Tuning a nanobody against a cupin barrel protein

The starting design is a nanobody that rests all three CDR loops on its target, a Cupin 2 conserved barrel domain protein. All structures and binding effects here are predicted by computer, and none is measured.

Target sequence: MDITRNCSQPSTEGPGEYFTGSARIDRLFDSQDEARAAAASVTFEPGARTAWHTHPLGQRLIVTCGCGLVQREGGEIEQILAGDVVWFSPGEKHWHGTTPDKAMTHIAIQEEQDGEVVTWLEHVTDEEYDPEVES

Starting nanobody: QVQLVESGGGLVQAGGSLRLSCGASGTTFIVDPMGWYRQASGKQRELVASIMSSGPTYYADSVKGRFTISRDNAKNTVYLQMNSLKPEDTAVYYCKAILYRNFLFDNYWGQGTQVTVSS

Folding the sequences together gives this model.
């Protein structure tokens, strides 16, 4: 049995290569032994979001605080609230983040397959993120 | 552990071309993104171009239409084709790559290769 204390690891900033705006990443656990899952708590400041991306074994989000946004390729932007659980299927192109005016925190859980955990794609443009800005 | 090795720099006349390359070694994982920064004497390092393994590219406005970035994912190698070179392109060019591992973002830099464009 191993207990990892919350303050035992530094927070890191999500790189601008993968994120628009400011996101703080607090790692929770890595893959261990035969277990492939890894997780982090990710806090998005207002307006922040990931780039479009896919996961070879899918991604699960658990919203812990605030309200955020998700979108799959070809779908509508959907709101997610604290307590919601999101599943993105293997290979499903998607992004996630928060609203223009509110912060959001979610746990992200994903699995490594042969050293691969994510494929990063293009950034989500301001127009995609908030289409009313164009009007 | 990850090591980036640049090549292809040198001296060229204005209007000429150079092709830079940078290979990543010391990992079996794909590094992503890969890109090029440059630093002219007395100036700050600036992003020139970057490319995702999935294809999306970025170019600084000062090089759009003249520079082309590409990569070979199997070799973890990035290339920068620099055409219509100007004296203002003179700088040390640095390769950058990121290794992503379960919410860790390890940044790697090459040692740099000098590009000098004479008038």
């Amino acid at each position: 049995m191993d207990i990892t204390r919350n303050c035992s690891q530094p927070s890191t900033e999500g790189p601008g290569e993968y994120f628009t705006g400011s996101a703080r990443i607090d790692r929770l656990f890595d893959s261990q032994d035969e277990a492939r899952a890894a997780a982090a708590s990710v806090t998005f400041e207002p307006g922040a979001r990931t780039a479009w991306h896919t996961h070879p074994l899918g991604q699960r989000l658990i919203v812990t605080c605030g309200c955020g946004l998700v979108q799959r390729e070809g779908g509508e932007i959907e709101q997610i609230l604290a307590g919601d659980v999101v599943w993105f299927s293997p290979g499903e192109k998607h992004w996630h983040g928060t609203t223009p005016d509110k912060a959001m925190t979610h746990i992200a859980i994903q699995e490594e397959q042969d050293g691969e955990v994510v494929t990063w794609l293009e950034h989500v443009t301001d127009e995609e993120y908030d289409p009313e800005v164009e009007s | 552990q990850v090591q980036l090795v640049e090549s292809g720099g040198g001296l060229v006349q204005a209007g000429g071309s150079l092709r830079l390359s940078c290979g990543a070694s010391g990992t079996t994982f794909i590094v992503d993104p890969m890109g090029w920064y440059r630093q002219a004497s007395g100036k700050q390092r600036e992003l020139v171009a970057s490319i995702m393994s999935s294809g999306p590219t970025y170019y600084a406005d000062s090089v759009k239409g003249r520079f082309t970035i590409s990569r070979d994912n199997a070799k973890n190698t990035v290339y920068l084709q620099m055409n219509s070179l100007k004296p203002e392109d003179t700088a040390v060019y640095y390769c950058k790559a990121i290794l992503y591992r379960n919410f860790l973002f390890d940044n790697y830099w090459g040692q740099g290769t000098q590009v000098t464009v004479s008038s």

Numbering runs sequentially along each chain, without an antibody scheme. CDR1 meets target loop residues E17, Y18 and G115, while CDR2 lies along the target strand from W120 to E122. CDR3 reaches from target Y18 across a sheet that includes R27, A38 to A40, A108 and Q110. Substitutions are always in the nanobody, and the residues they touch are the target's. Each variant is compared with the parent sequence, the best design up to that point.

The first variant combines S54T, N102H and L104N. S54 hydrogen-bonds to the target's W120 backbone, N102 rests on A38, and L104 lies against R27. The set is predicted to weaken binding sharply. No reliable pose emerges, so contacts cannot show which substitution is responsible.

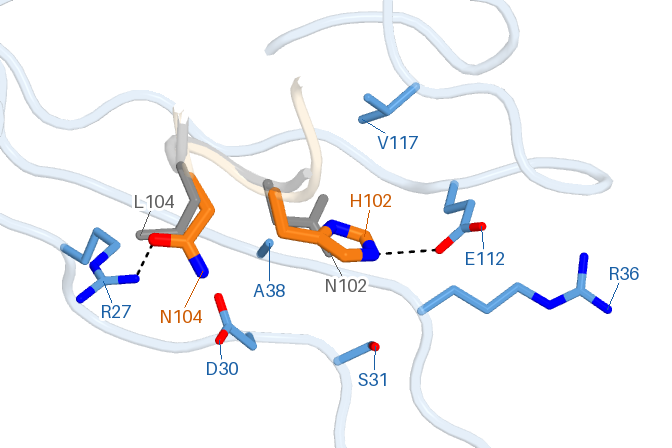
N102H and L104N near target R27 and A38, with old side chains gray, new ones orange and target residues blue. Here and below, any dashes link polar atoms that lie close in one sampled model; only those that persist from model to model count as bonds in the text.

Next come D32I, M52R and I98H. The D32 backbone hydrogen-bonds to target Y18, M52 touches W120, and I98 sits against E17 and Y18. This variant is far inferior by the score and cannot be placed with confidence. Polar side chains may be poor replacements for two hydrophobic ones beside aromatic rings.

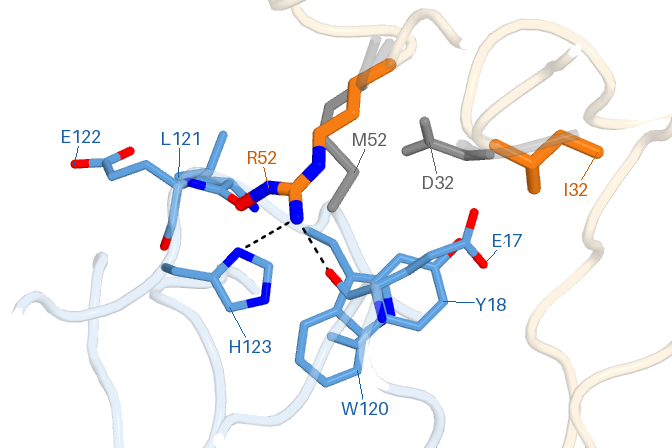
M52R and D32I near target E17, Y18 and W120.

M52Y and L104R alter the residues lying on target W120 and R27, respectively. Together they are predicted to boost binding, and this becomes the parent sequence. Y52 keeps W120 and adds a hydrogen bond to the E17 backbone, while R104 stays against R27 despite their like charges. Nanobody R101 also gains a salt bridge to target E112, and nanobody N102 trades A38 for a bond to the S31 backbone. These polar links plausibly outweigh the repulsion.

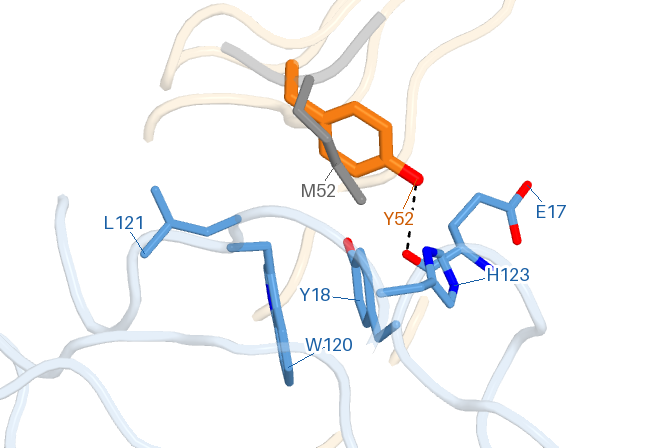
M52Y beside target E17 and W120.

D32N and F105R change a residue whose backbone bonds to target Y18 and a ring that touches P15, Y18 and I25. Predicted binding diminishes greatly, and the pose is uncertain. Arginine may fit that largely nonpolar patch badly, though its effect is not isolated.

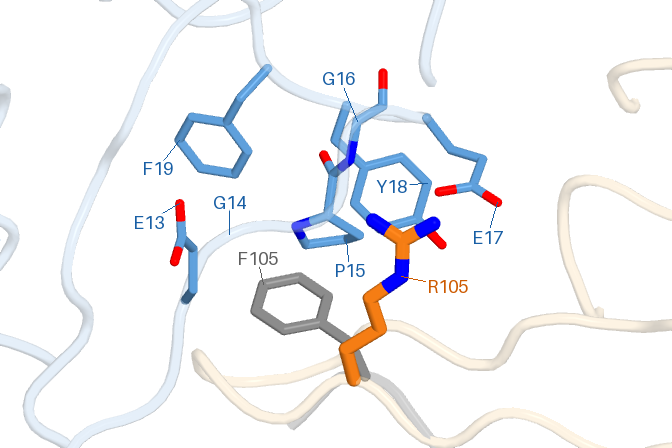
F105R, overlaid on the parent's pose, near target P15 and Y18.

In the S53T and F103R pair, S53 only grazes target T119, whereas F103 covers R27, A38 to A40, A108 and Q110. By the score the result is far inferior, with no dependable pose. The likelier cause is a charge placed on the alanine-rich sheet.

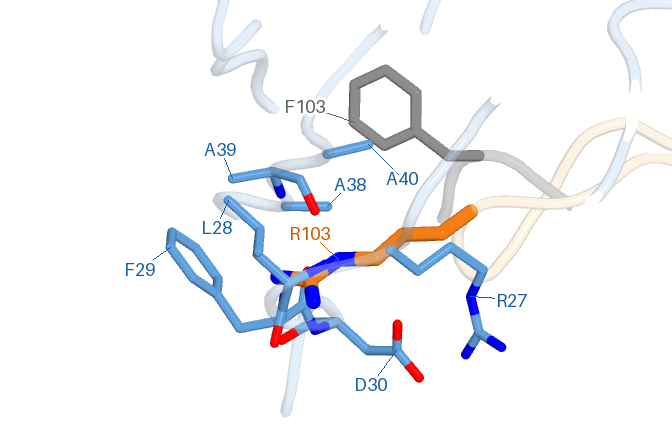
F103R, overlaid on the parent's pose, near target R27 and A38 to A40.

Y100F comes with F103W, at that same sheet position. Y100 touches target Y18, V117 and V118 and hydrogen-bonds to Q110. The pair is predicted to strengthen binding and is carried forward. F100 keeps the packing without the hydrogen bond, and W103 leaves A38 but reaches I25 and V42. Hydrophobic coverage may matter more here than the hydroxyl.

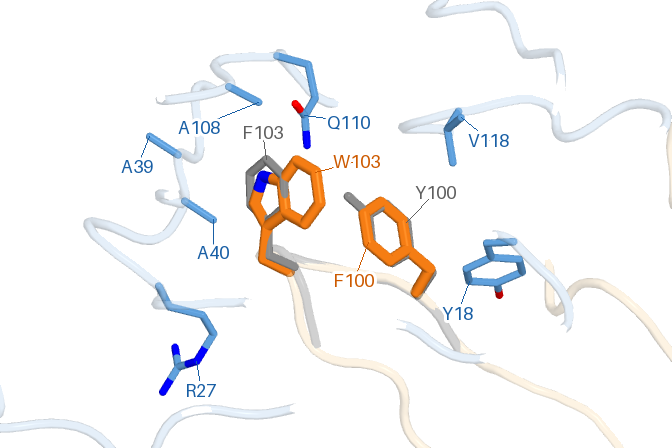
F103W and Y100F among target Y18, A40, Q110 and V118.

S54G, W103F and F105V follow. S54 bonds to the target's W120 backbone and touches L121, W103 spans the sheet, and F105 meets P15, Y18 and I25. This variant is superior by the score and becomes the parent sequence. G54 hardly meets the target, F103 covers the alanines and Q110, and V105 retains only P15. Nanobody Y52 and P56 gain packing against target E17 and E122, respectively. Smaller residues may let the loops settle differently, but the contacts do not clearly explain the gain.

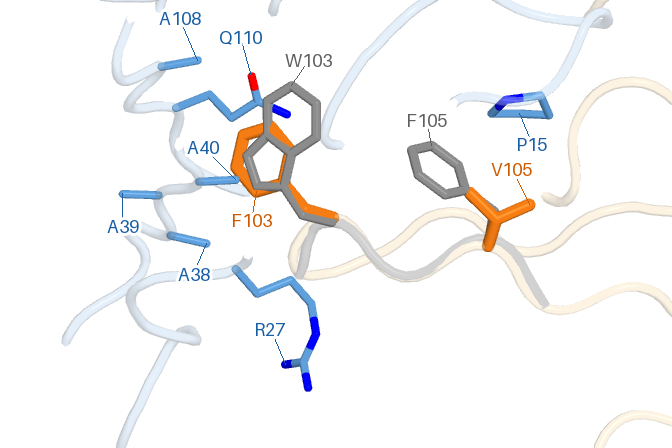
W103F and F105V near target P15, A38 to A40 and Q110.

Y52S and G54R replace the tyrosine bridging target E17 and W120 and the glycine skimming T119 to L121. They are predicted to weaken binding greatly. S52 scarcely reaches E17, R54 bonds to the E17 and L121 backbones, and the pose shifts, breaking a backbone bond between nanobody I30 and target G115. The new bonds apparently cannot repay those losses.

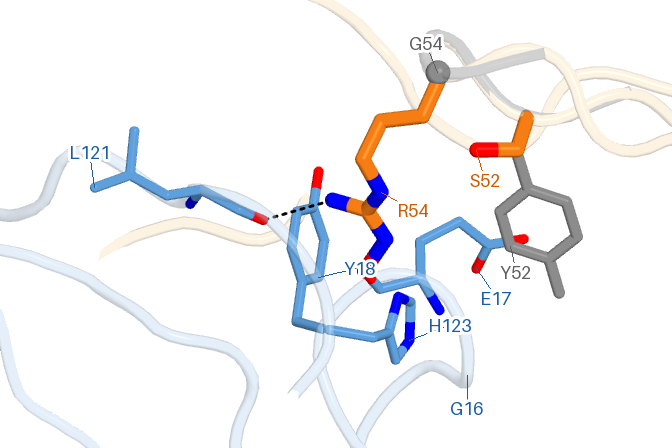
G54R and Y52S near target E17 and L121, with the parent overlaid on the variant's pose.

F29N and G54Y act on a ring touching target E112 and G115 and on the same lightly engaged glycine. The variant is far inferior by the score. N29 makes little contact, and although Y54 bonds to the L121 and E122 backbones, nanobody Y52 loses W120 and I30 loses its bond to G115. Again, new bonds seem to come at the expense of established ones.

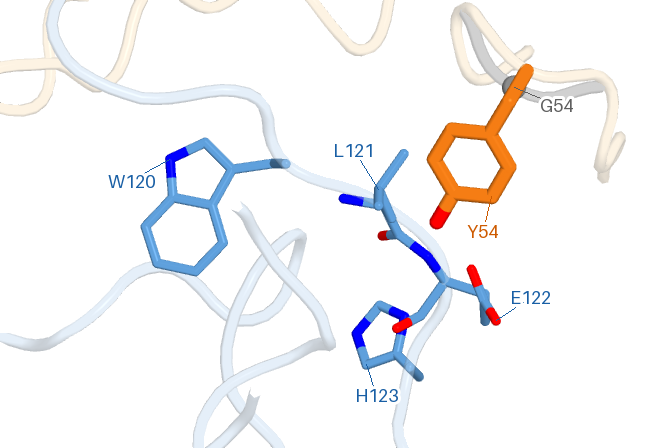
G54Y along target W120 to H123, with the parent overlaid on the variant's pose.

F29S and Y52M remove the rings that meet target E112 and G115, and E17 and W120, respectively. Predicted binding weakens. S29 only brushes its partners, while M52 touches Y18 and W120 but lacks the E17 hydrogen bond. Either loss could account for the decline.

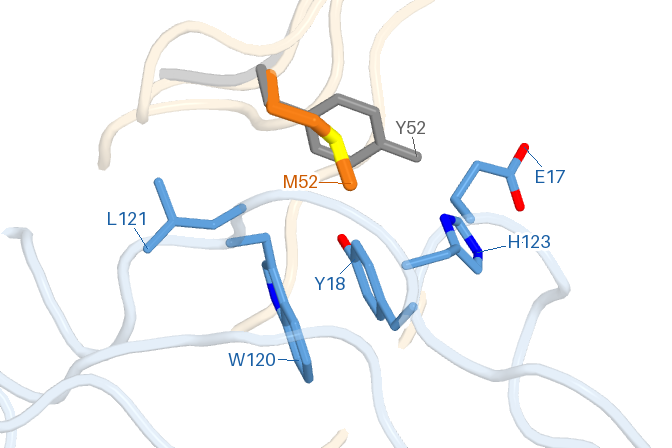
Y52M near target E17, Y18 and W120.

Y52F, F100V and F103G change three rings: Y52 at target E17 and W120, F100 against Y18, V118 and W120, and F103 on the alanine patch. The combination is predicted to diminish binding severely. No trustworthy pose remains, probably because so much CDR3 packing surface disappears along with the tyrosine hydroxyl.

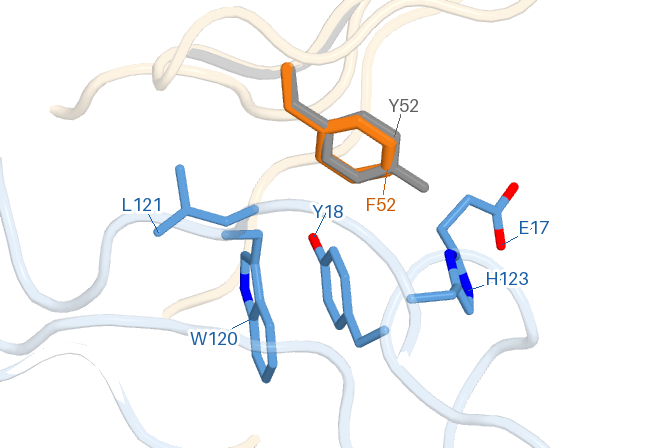
Y52F, overlaid on the parent's pose, near target E17 and W120.

N102H and R104N replace an asparagine that touches target D30 and bonds to S31, and the arginine beside R27. By the score, this variant is inferior. H102 keeps those partners and adds a bond to E112, but N104 nearly loses R27. Packing there may be worth more than relief from charge repulsion.

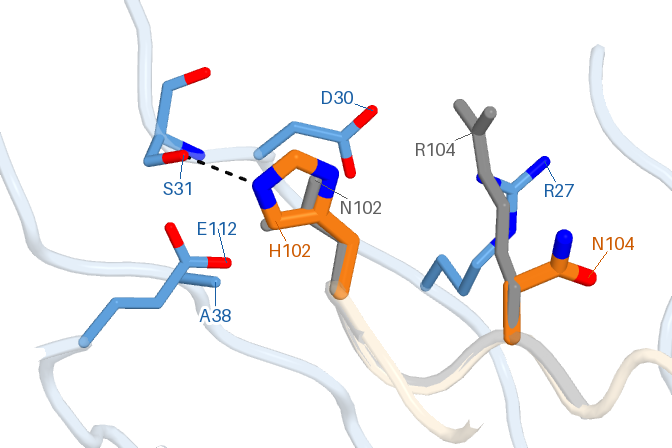
N102H and R104N near target R27, S31 and E112.

F100L and N102W exchange the ring on target Y18, V118 and W120 and the asparagine at D30 and S31. Binding is predicted to weaken markedly. L100 holds only Y18, and although W102 adds A38, nanobody R101 loses its salt bridge to E112. Reduced packing and the missing charge pair probably both contribute.

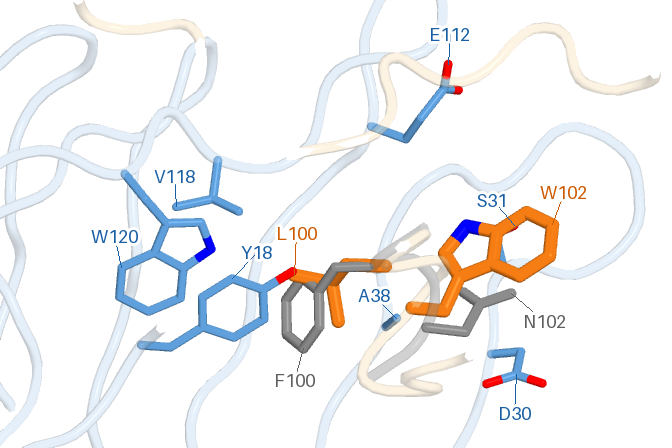
N102W and F100L near target Y18, S31, E112 and V118.

D32M, Y52M and S53L involve the backbone bond to target Y18, the bridge from E17 to W120, and a faint contact with T119. The result is far inferior by the score. M32 has no stable partner, M52 touches only E17, and L53 takes over W120. Nanobody F29 and I30 also lose contacts, suggesting that CDR1 is partly unseated.

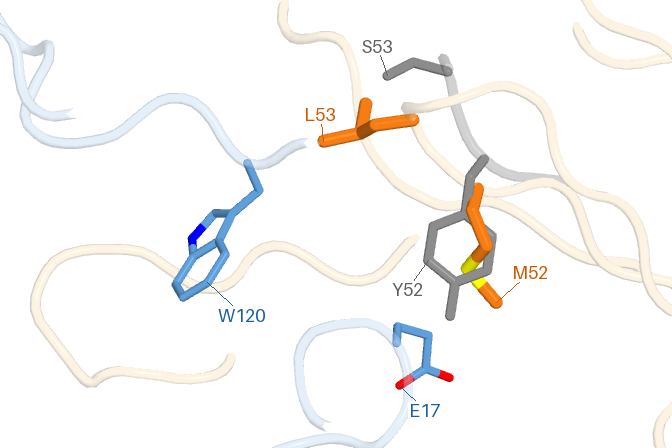
Y52M and S53L near target E17 and W120, with the parent overlaid on the variant's pose.

G54L and R104H alter the glycine near target T119 to L121 and the arginine against R27. They are predicted to diminish binding. L54 rests on T119 and L121, H104 hydrogen-bonds to R27, and nanobody Y52 loses its packing against E17. The new contacts look reasonable and leave the decline largely unexplained.

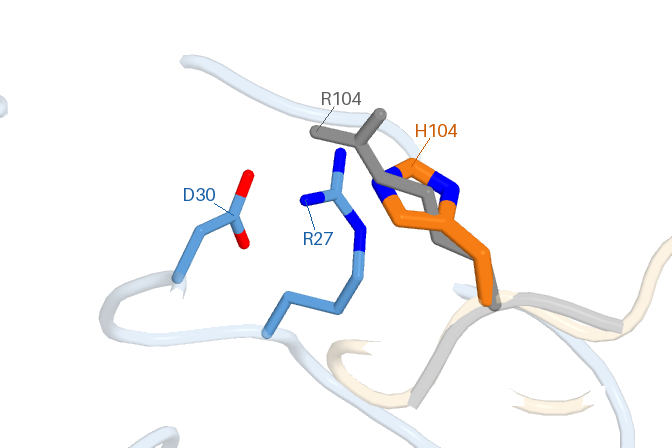
R104H beside target R27 and D30.

With S53A and F100I, the original serine merely skims target T119, while the ring engages Y18, V118 and W120. The variant is inferior by the score. A53 has no lasting contact and I100 keeps only Y18. As with leucine, an aliphatic side chain seems to lack the ring's reach.

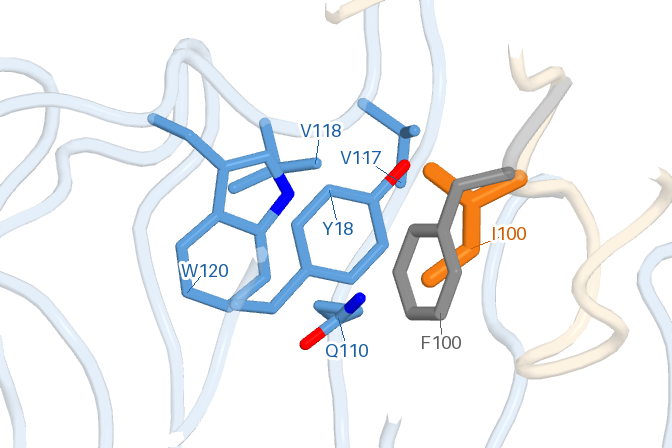
F100I near target Y18, V118 and W120.

P56K and N102Q replace the proline on target L121 and E122 and the asparagine at D30 and S31. Predicted binding diminishes. K56 touches E122 without forming a salt bridge, while Q102 keeps its partners and adds R27 and A38. The cost may lie in losing L121, or the contact between nanobody P33 and target Y18.

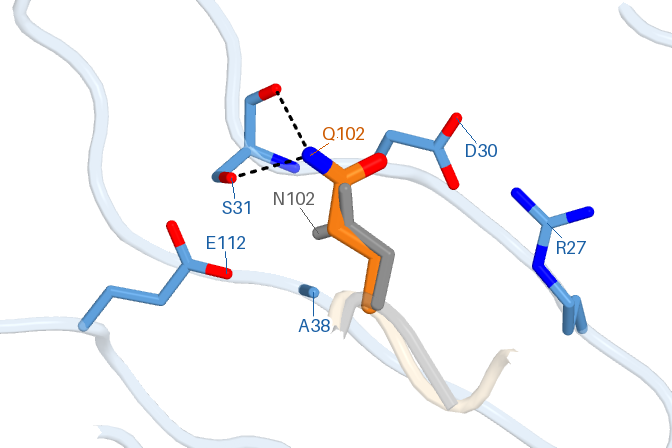
N102Q among target R27, D30, S31 and A38.

F29L and V105M change the ring on target E112 and G115 and the valine on P15. The pair is predicted to weaken binding. M105 extends to Y18 and I25, but L29 loses E112 and nanobody I30 loses its backbone bond to G115. The CDR1 losses plausibly outweigh the added packing.

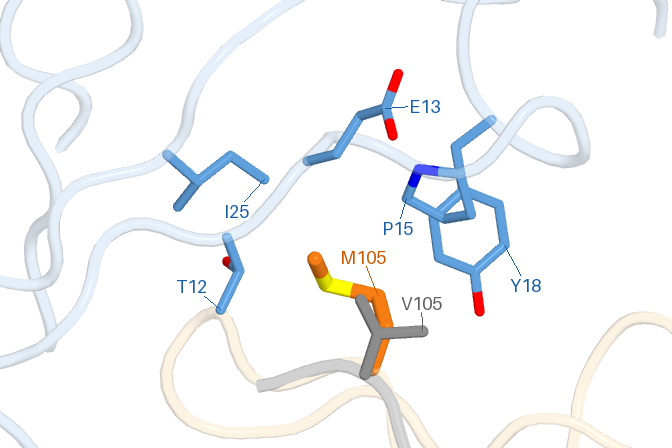
V105M near target P15, Y18 and I25.

The best design overall carries M52Y, S54G, Y100F, L104R and F105V. It is far superior to the start by the score, and its interface is predicted with confidence.

Final nanobody: QVQLVESGGGLVQAGGSLRLSCGASGTTFIVDPMGWYRQASGKQRELVASIYSGGPTYYADSVKGRFTISRDNAKNTVYLQMNSLKPEDTAVYYCKAILFRNFRVDNYWGQGTQVTVSS

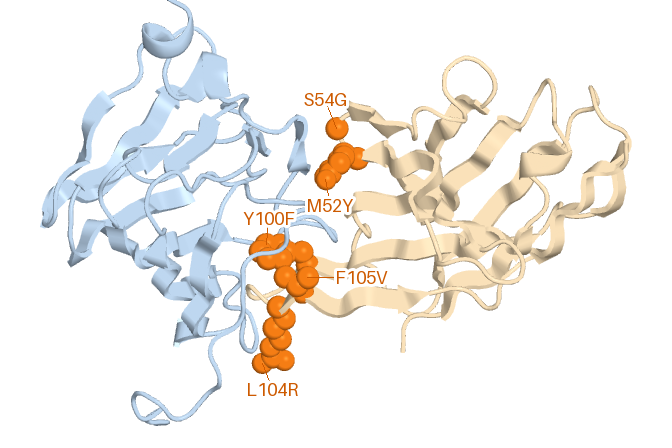
The final complex, with the target pale blue, the nanobody pale orange and side chains that differ from the start as orange spheres.

For this target, the predictions favor aromatic side chains at four nanobody positions: F103 on the alanine-rich sheet, where tryptophan also fits, F100 against target Y18, V118 and W120, Y52 bridging E17 and W120, and F29 against E112 and G115. Around them, they favor salt bridges from nanobody K96 and R101 to target E17 and E112, hydrogen bonds from N102 to target S31, and the backbone bond from I30 to target G115. The preferred design also has compact residues at 54, 56 and 105, and a long arginine at 104 lying along target R27.

The predictions disfavor arginine at 103 or 105, small or aliphatic replacements for the four rings, and bulk at 54. Because substitutions always come in groups, each preference is an inference. Extra local contacts often accompany weaker predicted binding, so check what a substitution costs elsewhere in the interface.